The target is the uncharacterized protein YmaF from Bacillus subtilis.

Target sequence: MNTLGLYQSDWSKAPPHAHAYHVKTTREQGHYHLIEGFTQPANGSNTDQHTHYYTGITSFENGHFHRYYGISGPAIPLADGTHYHEIEETTYLAYNEPIEIQYGGVVYDPGDDRRKTHRHTLKGKTREIVGNEPLGW

Starting minibinder: RRGRANLEIYLVYRRIMFRMDRRYPRLAYRVRREFYRFMLRMLRSDDDDDFEDYFDDFRDALRDDERGPDGGALLRELFDDIRDLIRDFLRNR

In silico complex, binder last:
Amino acid sequence: MNTLGLYQSDWSKAPPHAHAYHVKTTREQGHYHLIEGFTQPANGSNTDQHTHYYTGITSFENGHFHRYYGISGPAIPLADGTHYHEIEETTYLAYNEPIEIQYGGVVYDPGDDRRKTHRHTLKGKTREIVGNEPLGW
Amino acid sequence: RRGRANLEIYLVYRRIMFRMDRRYPRLAYRVRREFYRFMLRMLRSDDDDDFEDYFDDFRDALRDDERGPDGGALLRELFDDIRDLIRDFLRNR
Repeated sequence: MNTLGLYQSDWSKAPPHAHAYHVKTTREQGHYHLIEGFTQPANGSNTDQHTHYYTGITSFENGHFHRYYGISGPAIPLADGTHYHEIEETTYLAYNEPIEIQYGGVVYDPGDDRRKTHRHTLKGKTREIVGNEPLGW
Repeated sequence: RRGRANLEIYLVYRRIMFRMDRRYPRLAYRVRREFYRFMLRMLRSDDDDDFEDYFDDFRDALRDDERGPDGGALLRELFDDIRDLIRDFLRNR
């Protein structure tokens, strides 16, 4: 599946894989958000400098959440033959609670203008590999 | 075989979360949190026979949400698709 036009996995080669991540954002305006997710899949090994796209939403804090989208750093090898990636990105501006859902769109609570003007940074290392049988199991 | 099955489960999850994140962000975050825990149990398991129990725990954690209005339909679709993938894996291993 390719929701962003960026997924390029080929099942006939080394099995495609994704990575778990769990990070806290920076604290902004007295709060932070939690992010738990998985990267998009990619083909690659610990030696070929491949990257992963990642996207999602944060936890709700103070009546809002943020979206994020990024590309990881290249694979960084570990001694056990697995690898990880660094993720670092700035979120989009805040989205408040949806108040109306229709075809073609979602209307969000306009809220306080100050919510519209802040972003958070996420930074961390990916964790467990999903789908990489020769190296992950 | 296990790694491919886990990735296929993740791909179903990713497809449904794309819609849920936008429309039902509070539900979407709760589902992300519970799916993260579920997938880690799948990844760490030594015994494939436990997969249905892990799935049942994942679904049970979201039981009130599953019964809810419109977002519940997406959640039921997610559960049905994941259940089918687990059963197919166990049948064909």

All structures and binding effects described here are computational predictions, not experimental measurements.

## Step 1: D21→E and D46→P

Together, D21→E and D46→P made the modelled interaction stronger, and this design became the template for further mutations. In binder helix 1, D21 had rested against target I57. Glutamate kept that contact, and its backbone accepted a hydrogen bond from target R67. Binder R32 also gained a hydrogen bond to the backbone of target E36. Loop position 46 had no steady contact before or after. The longer acid may have seated the helix better, or proline may have stiffened the loop; the two effects were not separated.

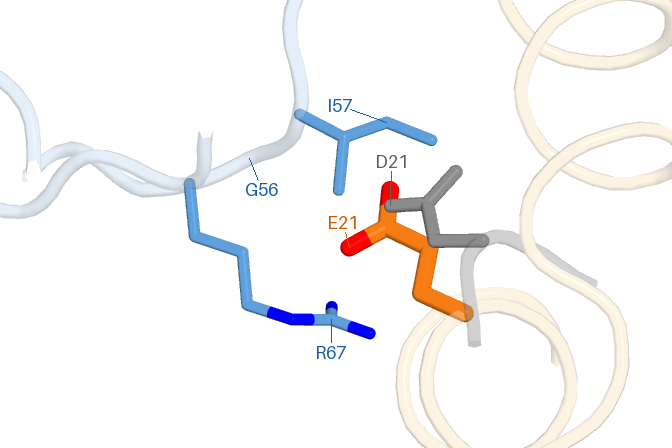
D21→E beside target G56, I57 and R67, with the old side chain gray, the new one orange and target residues blue. Each close-up shows one of several predicted models, with close polar atoms joined by dashes; the text goes by what most predictions agree on, which may be fewer bonds.

## Step 2: M17→K

M17→K made the design slightly more likely to bind, by the model, and was carried forward. Methionine at this helix 1 position had found no lasting partner, whereas lysine donated a hydrogen bond to the backbone of target T55. Nearby, binder E21 settled against target G56. A flexible side chain ending in an amine suits an exposed carbonyl, which plausibly explains the small gain.

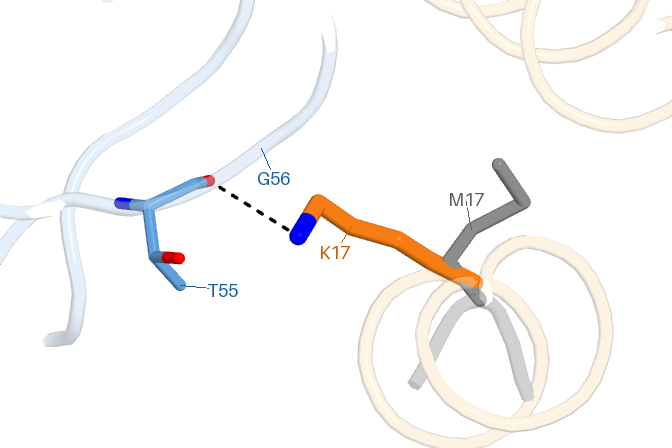
M17→K with target T55 and G56.

## Step 3: L40→R

With L40→R in helix 2, the modelled interaction got weaker, so the template kept leucine. L40 had lain against target E128. Arginine preserved that contact and added a salt bridge, but also brought its positive charge near target R127, while binder Y36 lost touch with target A20 and Y21. Repulsion and disturbed aromatic packing may have outweighed the new ion pair.

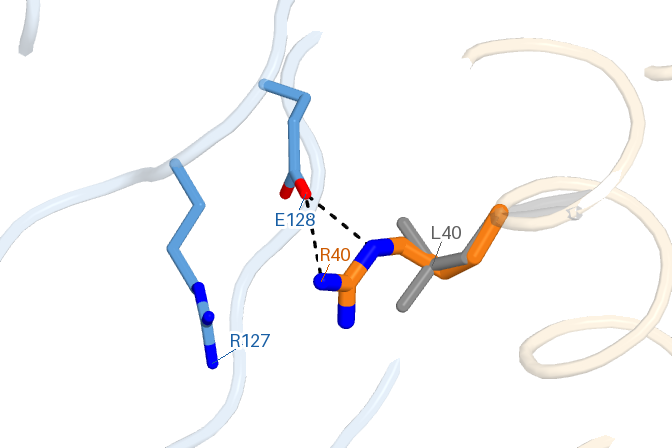
L40→R with target R127 and E128.

## Step 4: E21→Q

E21→Q left the design less likely to bind, by the model, and was dropped. Glutamine still touched target I57, but the contact with target G56 and the backbone hydrogen bond to target R67 disappeared. Since the two side chains are nearly the same size, charge probably mattered: a carboxylate near R67 could help hold this part of helix 1 in place.

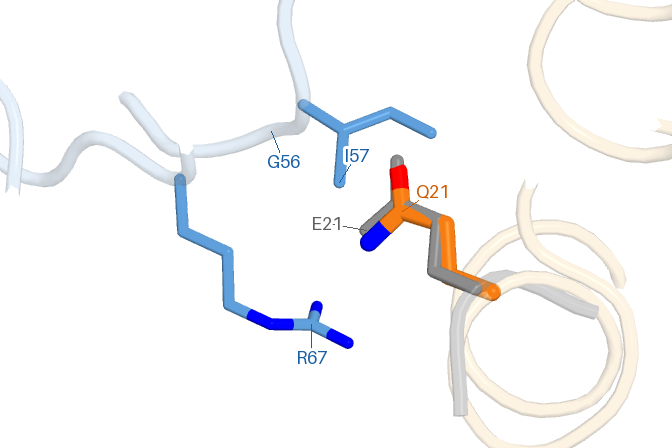
E21→Q near target G56, I57 and R67.

## Step 5: P25→F

After P25→F, the design was far less likely to bind, by the model, and proline stayed. At the start of helix 2, P25 had nestled against target F65 and P98. The mutant could not be placed reliably on the target, leaving no new contacts to interpret. Phenylalanine may have been too bulky for the site, or proline may have been needed to shape the turn between the helices.

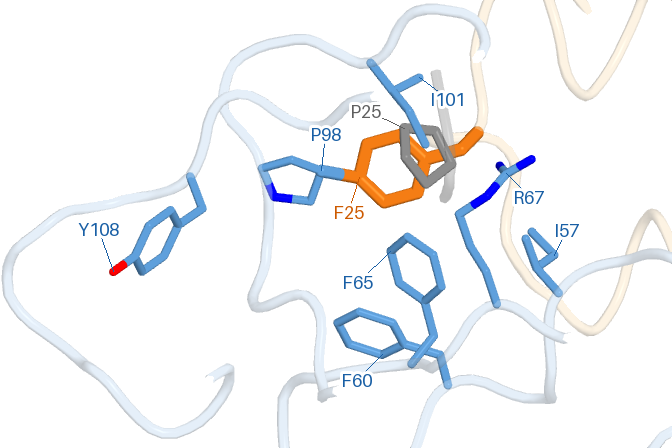
P25→F among target residues including F60, F65, P98 and I101.

## Step 6: R15→I and K17→T

The helix 1 pair R15→I and K17→T weakened the modelled interaction, and neither was kept. R15 had only grazed target L4, and isoleucine instead met target T3. Threonine, much shorter than lysine, lost the hydrogen bond to target T55. Hydrogen bonds from binder Y10 to the target F38 backbone and from binder R14 to target Q40 also went. Losing K17 probably contributed, given step 2, but its share could not be isolated.

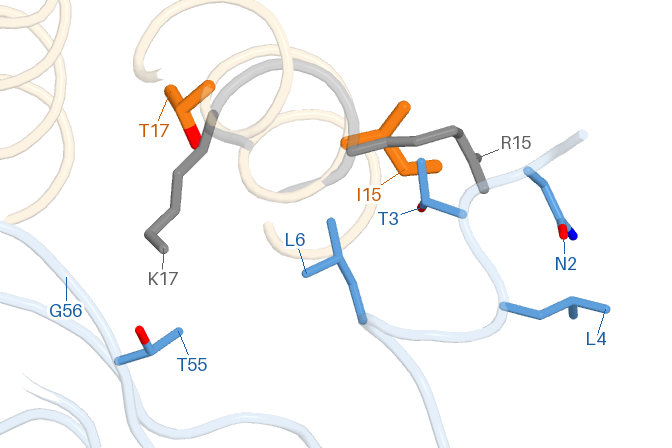
R15→I and K17→T with target residues including T3, L4, T55 and G56.

## Step 7: E21→I

The modelled interaction became far weaker with E21→I, which was discarded. Like glutamine, isoleucine retained target I57 but lost the links to target G56 and R67. Further along the helix, binder Y10, L11 and R14 lost interactions with target A18, P41 and Q40, respectively. Hydrophobic contact with I57 was apparently insufficient, and a β-branched side chain may have shifted how helix 1 lay on the target.

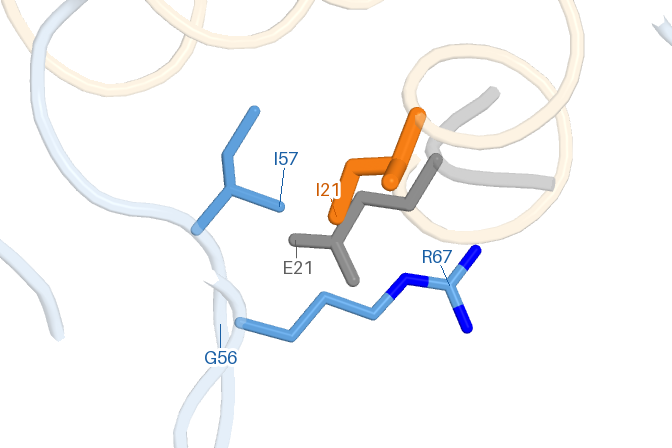
E21→I alongside target G56, I57 and R67.

## Step 8: R14→M and L40→R

Combining R14→M with L40→R made binding less likely, by the model, and the template stood. In helix 1, methionine still lay against target Q40 but could not replace arginine's hydrogen bond to it. Binder Y10 also lost its bond to the target F38 backbone. R40 again paired with target E128 while approaching target R127. Because L40→R had been unfavorable alone, the cost of R14→M remained uncertain.

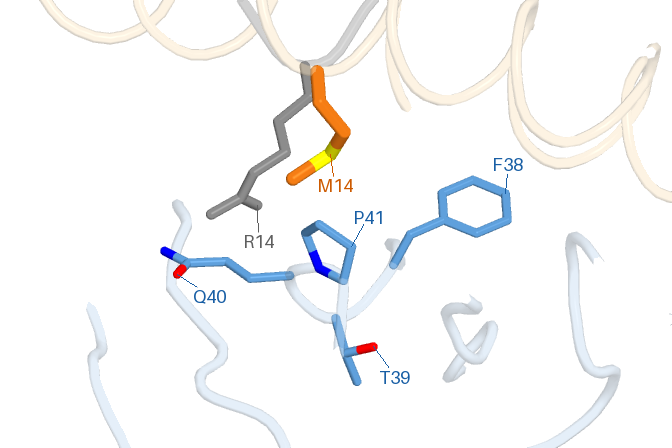
R14→M with target F38, T39, Q40 and P41.

## Step 9: R15→T and L43→I

R15→T with L43→I left the modelled interaction essentially unchanged, and the pair was not adopted. Position 15 remained peripheral, with threonine just brushing target T3 and G5. In helix 2, isoleucine preserved leucine's contact with target V130 and also reached target E128. That hydrophobic spot seemed to accept either aliphatic shape.

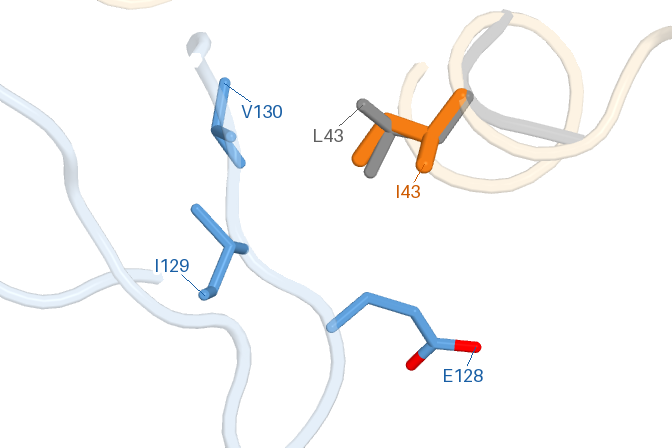
L43→I beside target E128, I129 and V130.

## Step 10: R32→Q and L40→R

With R32→Q and L40→R, both in helix 2, the design was about as likely to bind as the template, by the model, and did not replace it. Glutamine maintained arginine's hydrogen bonds to the backbones of target E36 and I57, although the packing against E36 was lost. R40 once more formed a salt bridge with target E128, close to target R127. Comparison with step 3 suggests that glutamine offset the cost of R40, but the contacts did not show how.

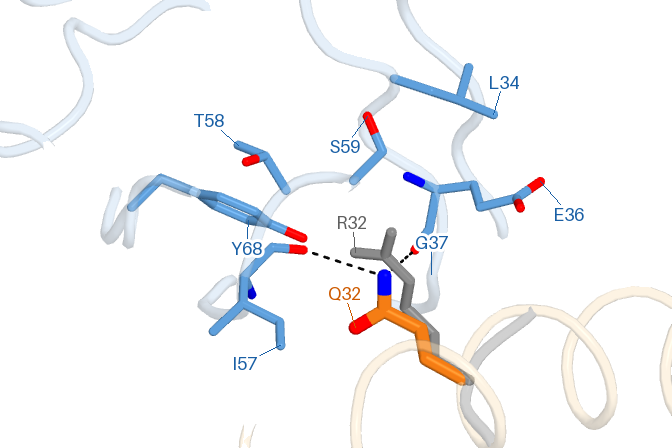
R32→Q among target residues including E36, G37 and I57.

## Step 11: R32→S

R32→S made no appreciable difference to the modelled interaction and was not retained. Serine had no persistent target contact, giving up the hydrogen bonds to the backbones of target E36 and I57. Meanwhile, the backbone at the binder's N-terminus gained hydrogen bonds to target E133. Either these compensated, or the bonds made by R32 had been worth little.

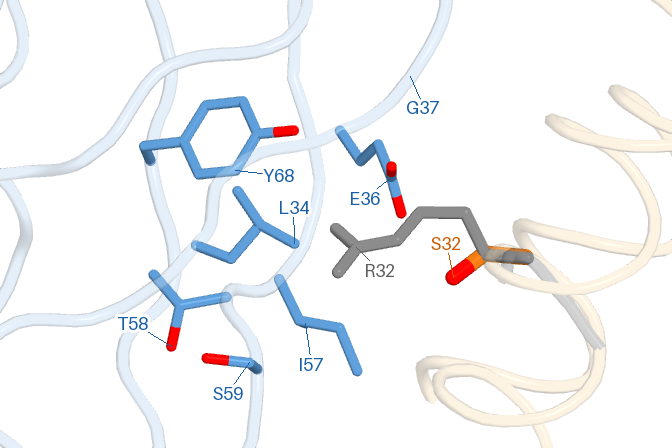
R32→S with target residues including E36, I57 and T58.

## Step 12: R14→W

R14→W lowered the likelihood of binding, by the model, so arginine stayed. Tryptophan spread across target L4, T39, Q40 and T55 and hydrogen-bonded to the L4 backbone. However, arginine's hydrogen bond to target Q40 and contact with target P41 were lost, as was the bond from binder Y10 to the target F38 backbone. Broader contact appeared to be a poor substitute for this polar arrangement.

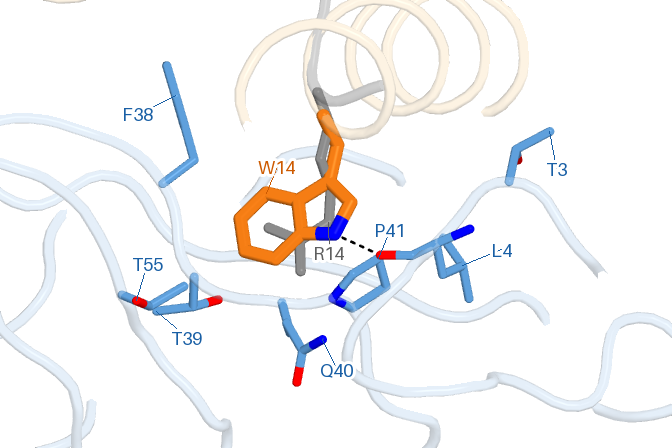
R14→W near target residues including L4, T39, Q40, P41 and T55.

## Step 13: E8→L and Y10→F

The modelled interaction got weaker when E8→L and Y10→F were made in helix 1, and both were dropped. Leucine reached target L4, where glutamate had had no steady partner. Phenylalanine kept the ring against target A18, F38 and P41 and added V130, but without the hydroxyl it could not bond to the backbones of target F38 and T39. Binder E21 also lost its hold on target G56 and R67. The missing hydroxyl is a plausible cause, although Y10→F was not tested alone.

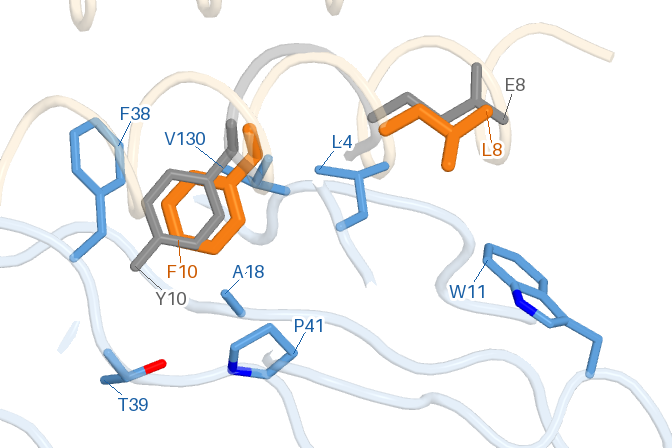
E8→L and Y10→F with target residues including L4, A18, F38, T39 and P41.

## Step 14: Y29→E

Y29→E made the modelled interaction slightly stronger and entered the template. In helix 2, tyrosine had leaned on target S59 and F60. Glutamate held those contacts and added a hydrogen bond to the F60 backbone, whose amide NH is a natural partner for a carboxylate. That bond may account for the gain, which came even though binder R32 lost its bonds to the backbones of target E36 and I57.

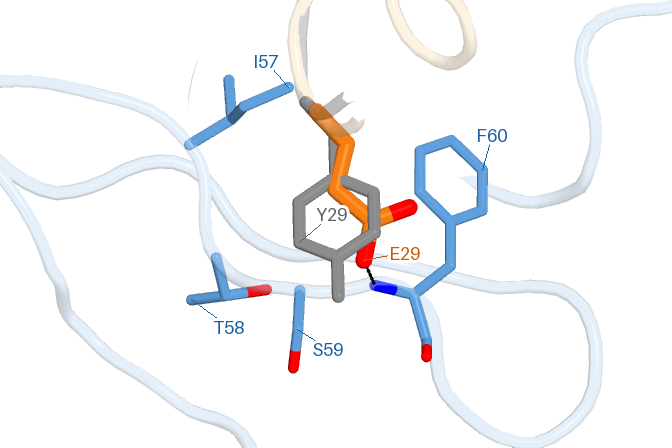
Y29→E beside target I57, T58, S59 and F60.

## Step 15: L40→K

After L40→K, binding was about as likely as before, by the model, and leucine was retained. Lysine only skimmed target E128, against which leucine had rested. Binder R44 lost its salt bridge to E128 but also moved clear of the like charge on target R127, and these changes may have cancelled. Once again, a positive charge at position 40 brought no benefit.

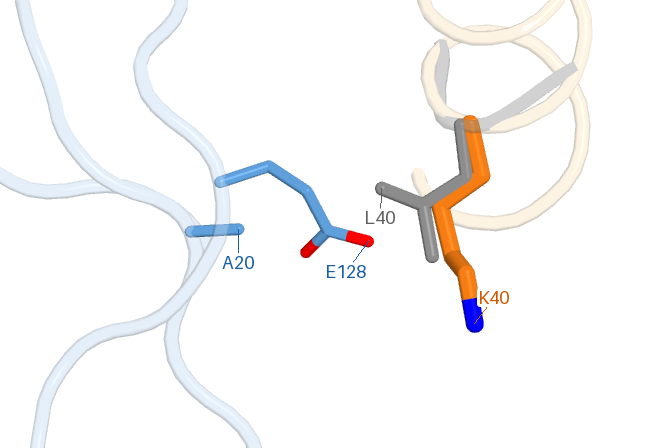
L40→K with target A20 and E128.

## Step 16: D81→Q

The modelled interaction held roughly steady with D81→Q, which was not taken up. Neither side chain at this helix 4 position engaged the target consistently. Some contacts shifted elsewhere, including at the binder's N-terminus, but the result was in keeping with a site outside the interface.

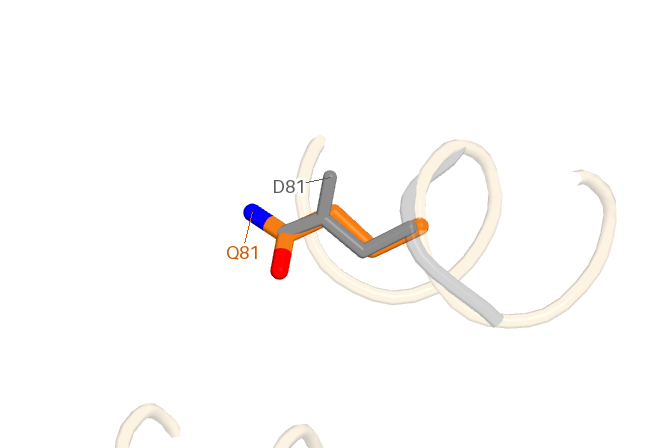
D81→Q, with no target residue near enough to be drawn.

## Step 17: F35→L

F35→L made the design far less likely to bind, by the model, and was rejected. From helix 2, phenylalanine had reached target F38, whereas leucine made no stable target contact. Binder Y10 also lost its contacts with target A18 and P41 and its hydrogen bond to the target T39 backbone. Since binder F35 and Y10 both met target F38, the larger ring probably supported an aromatic cluster that positioned both helices.

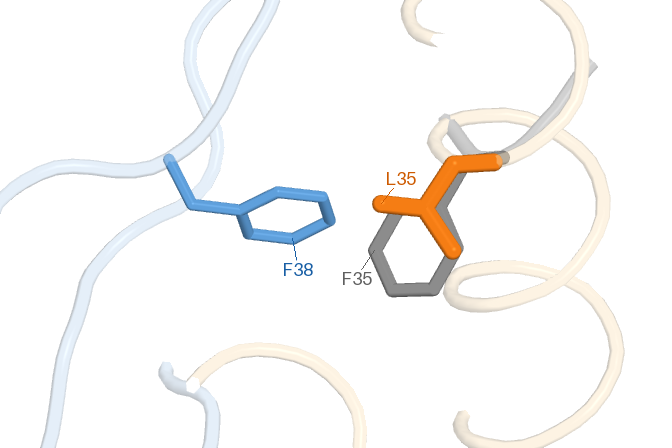
F35→L next to target F38.

## Step 18: G3→Q

G3→Q left the modelled interaction much as it was, and the template kept glycine. Near the start of helix 1, G3 had scarcely reached target G131 and N132, while glutamine made fuller contact with both. Extra contact with this loop at the edge of the interface apparently added little.

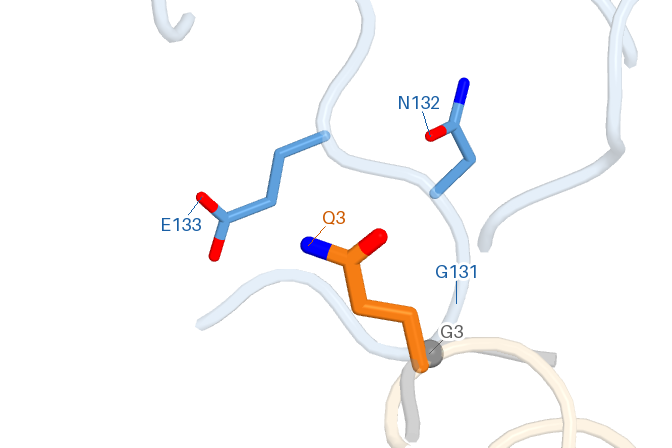
G3→Q with target G131, N132 and E133.

## The resulting design

The best design was the template from step 14, carrying M17→K, D21→E, Y29→E and D46→P. By the model, it was far more likely to bind than the starting minibinder, and its interface was predicted with confidence.

Final sequence: RRGRANLEIYLVYRRIKFRMERRYPRLAERVRREFYRFMLRMLRSPDDDDFEDYFDDFRDALRDDERGPDGGALLRELFDDIRDLIRDFLRNR

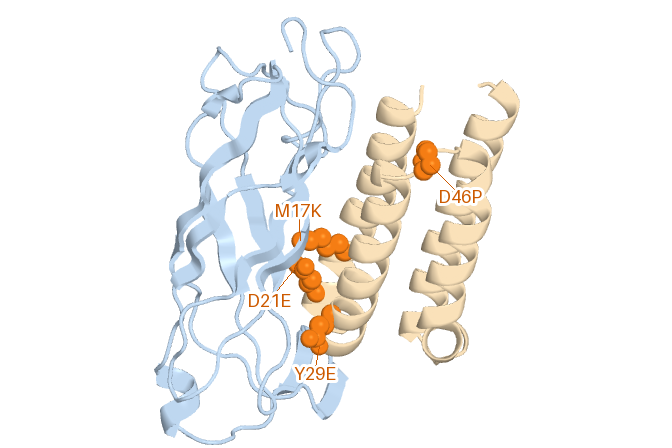
The whole final complex, with the target pale blue, the binder pale orange and side chains that differ from the start as orange spheres.

## What YmaF wants from a binder

The predictions favored an aromatic core around target F38, with phenylalanine at binder position 35 and tyrosine at 10, its hydroxyl bonded to the backbones of target F38 and T39. Binder Y36 and M39 also lined this patch, though neither was varied. At position 25, the model strongly preferred compact proline over phenylalanine beside target F65 and P98.

Around that core, the predictions favored polar side chains of suitable reach: glutamate at binder position 21 near target I57 and R67, and arginine at 14 for target Q40. Lysine at 17 and glutamate at 29 each gave a small gain, bonding to the backbones of target T55 and F60, respectively. Leucine sufficed at 40, and either leucine or isoleucine at 43. Binder positions 3, 32 and 81 tolerated the mutations tried.

The mutations most clearly to avoid, by the model, were F35→L, P25→F and E21→I, followed by E21→Q, R14→W and L40→R on its own. A new salt bridge or a broader contact did not help the predicted interaction when existing packing or hydrogen bonds were lost in exchange.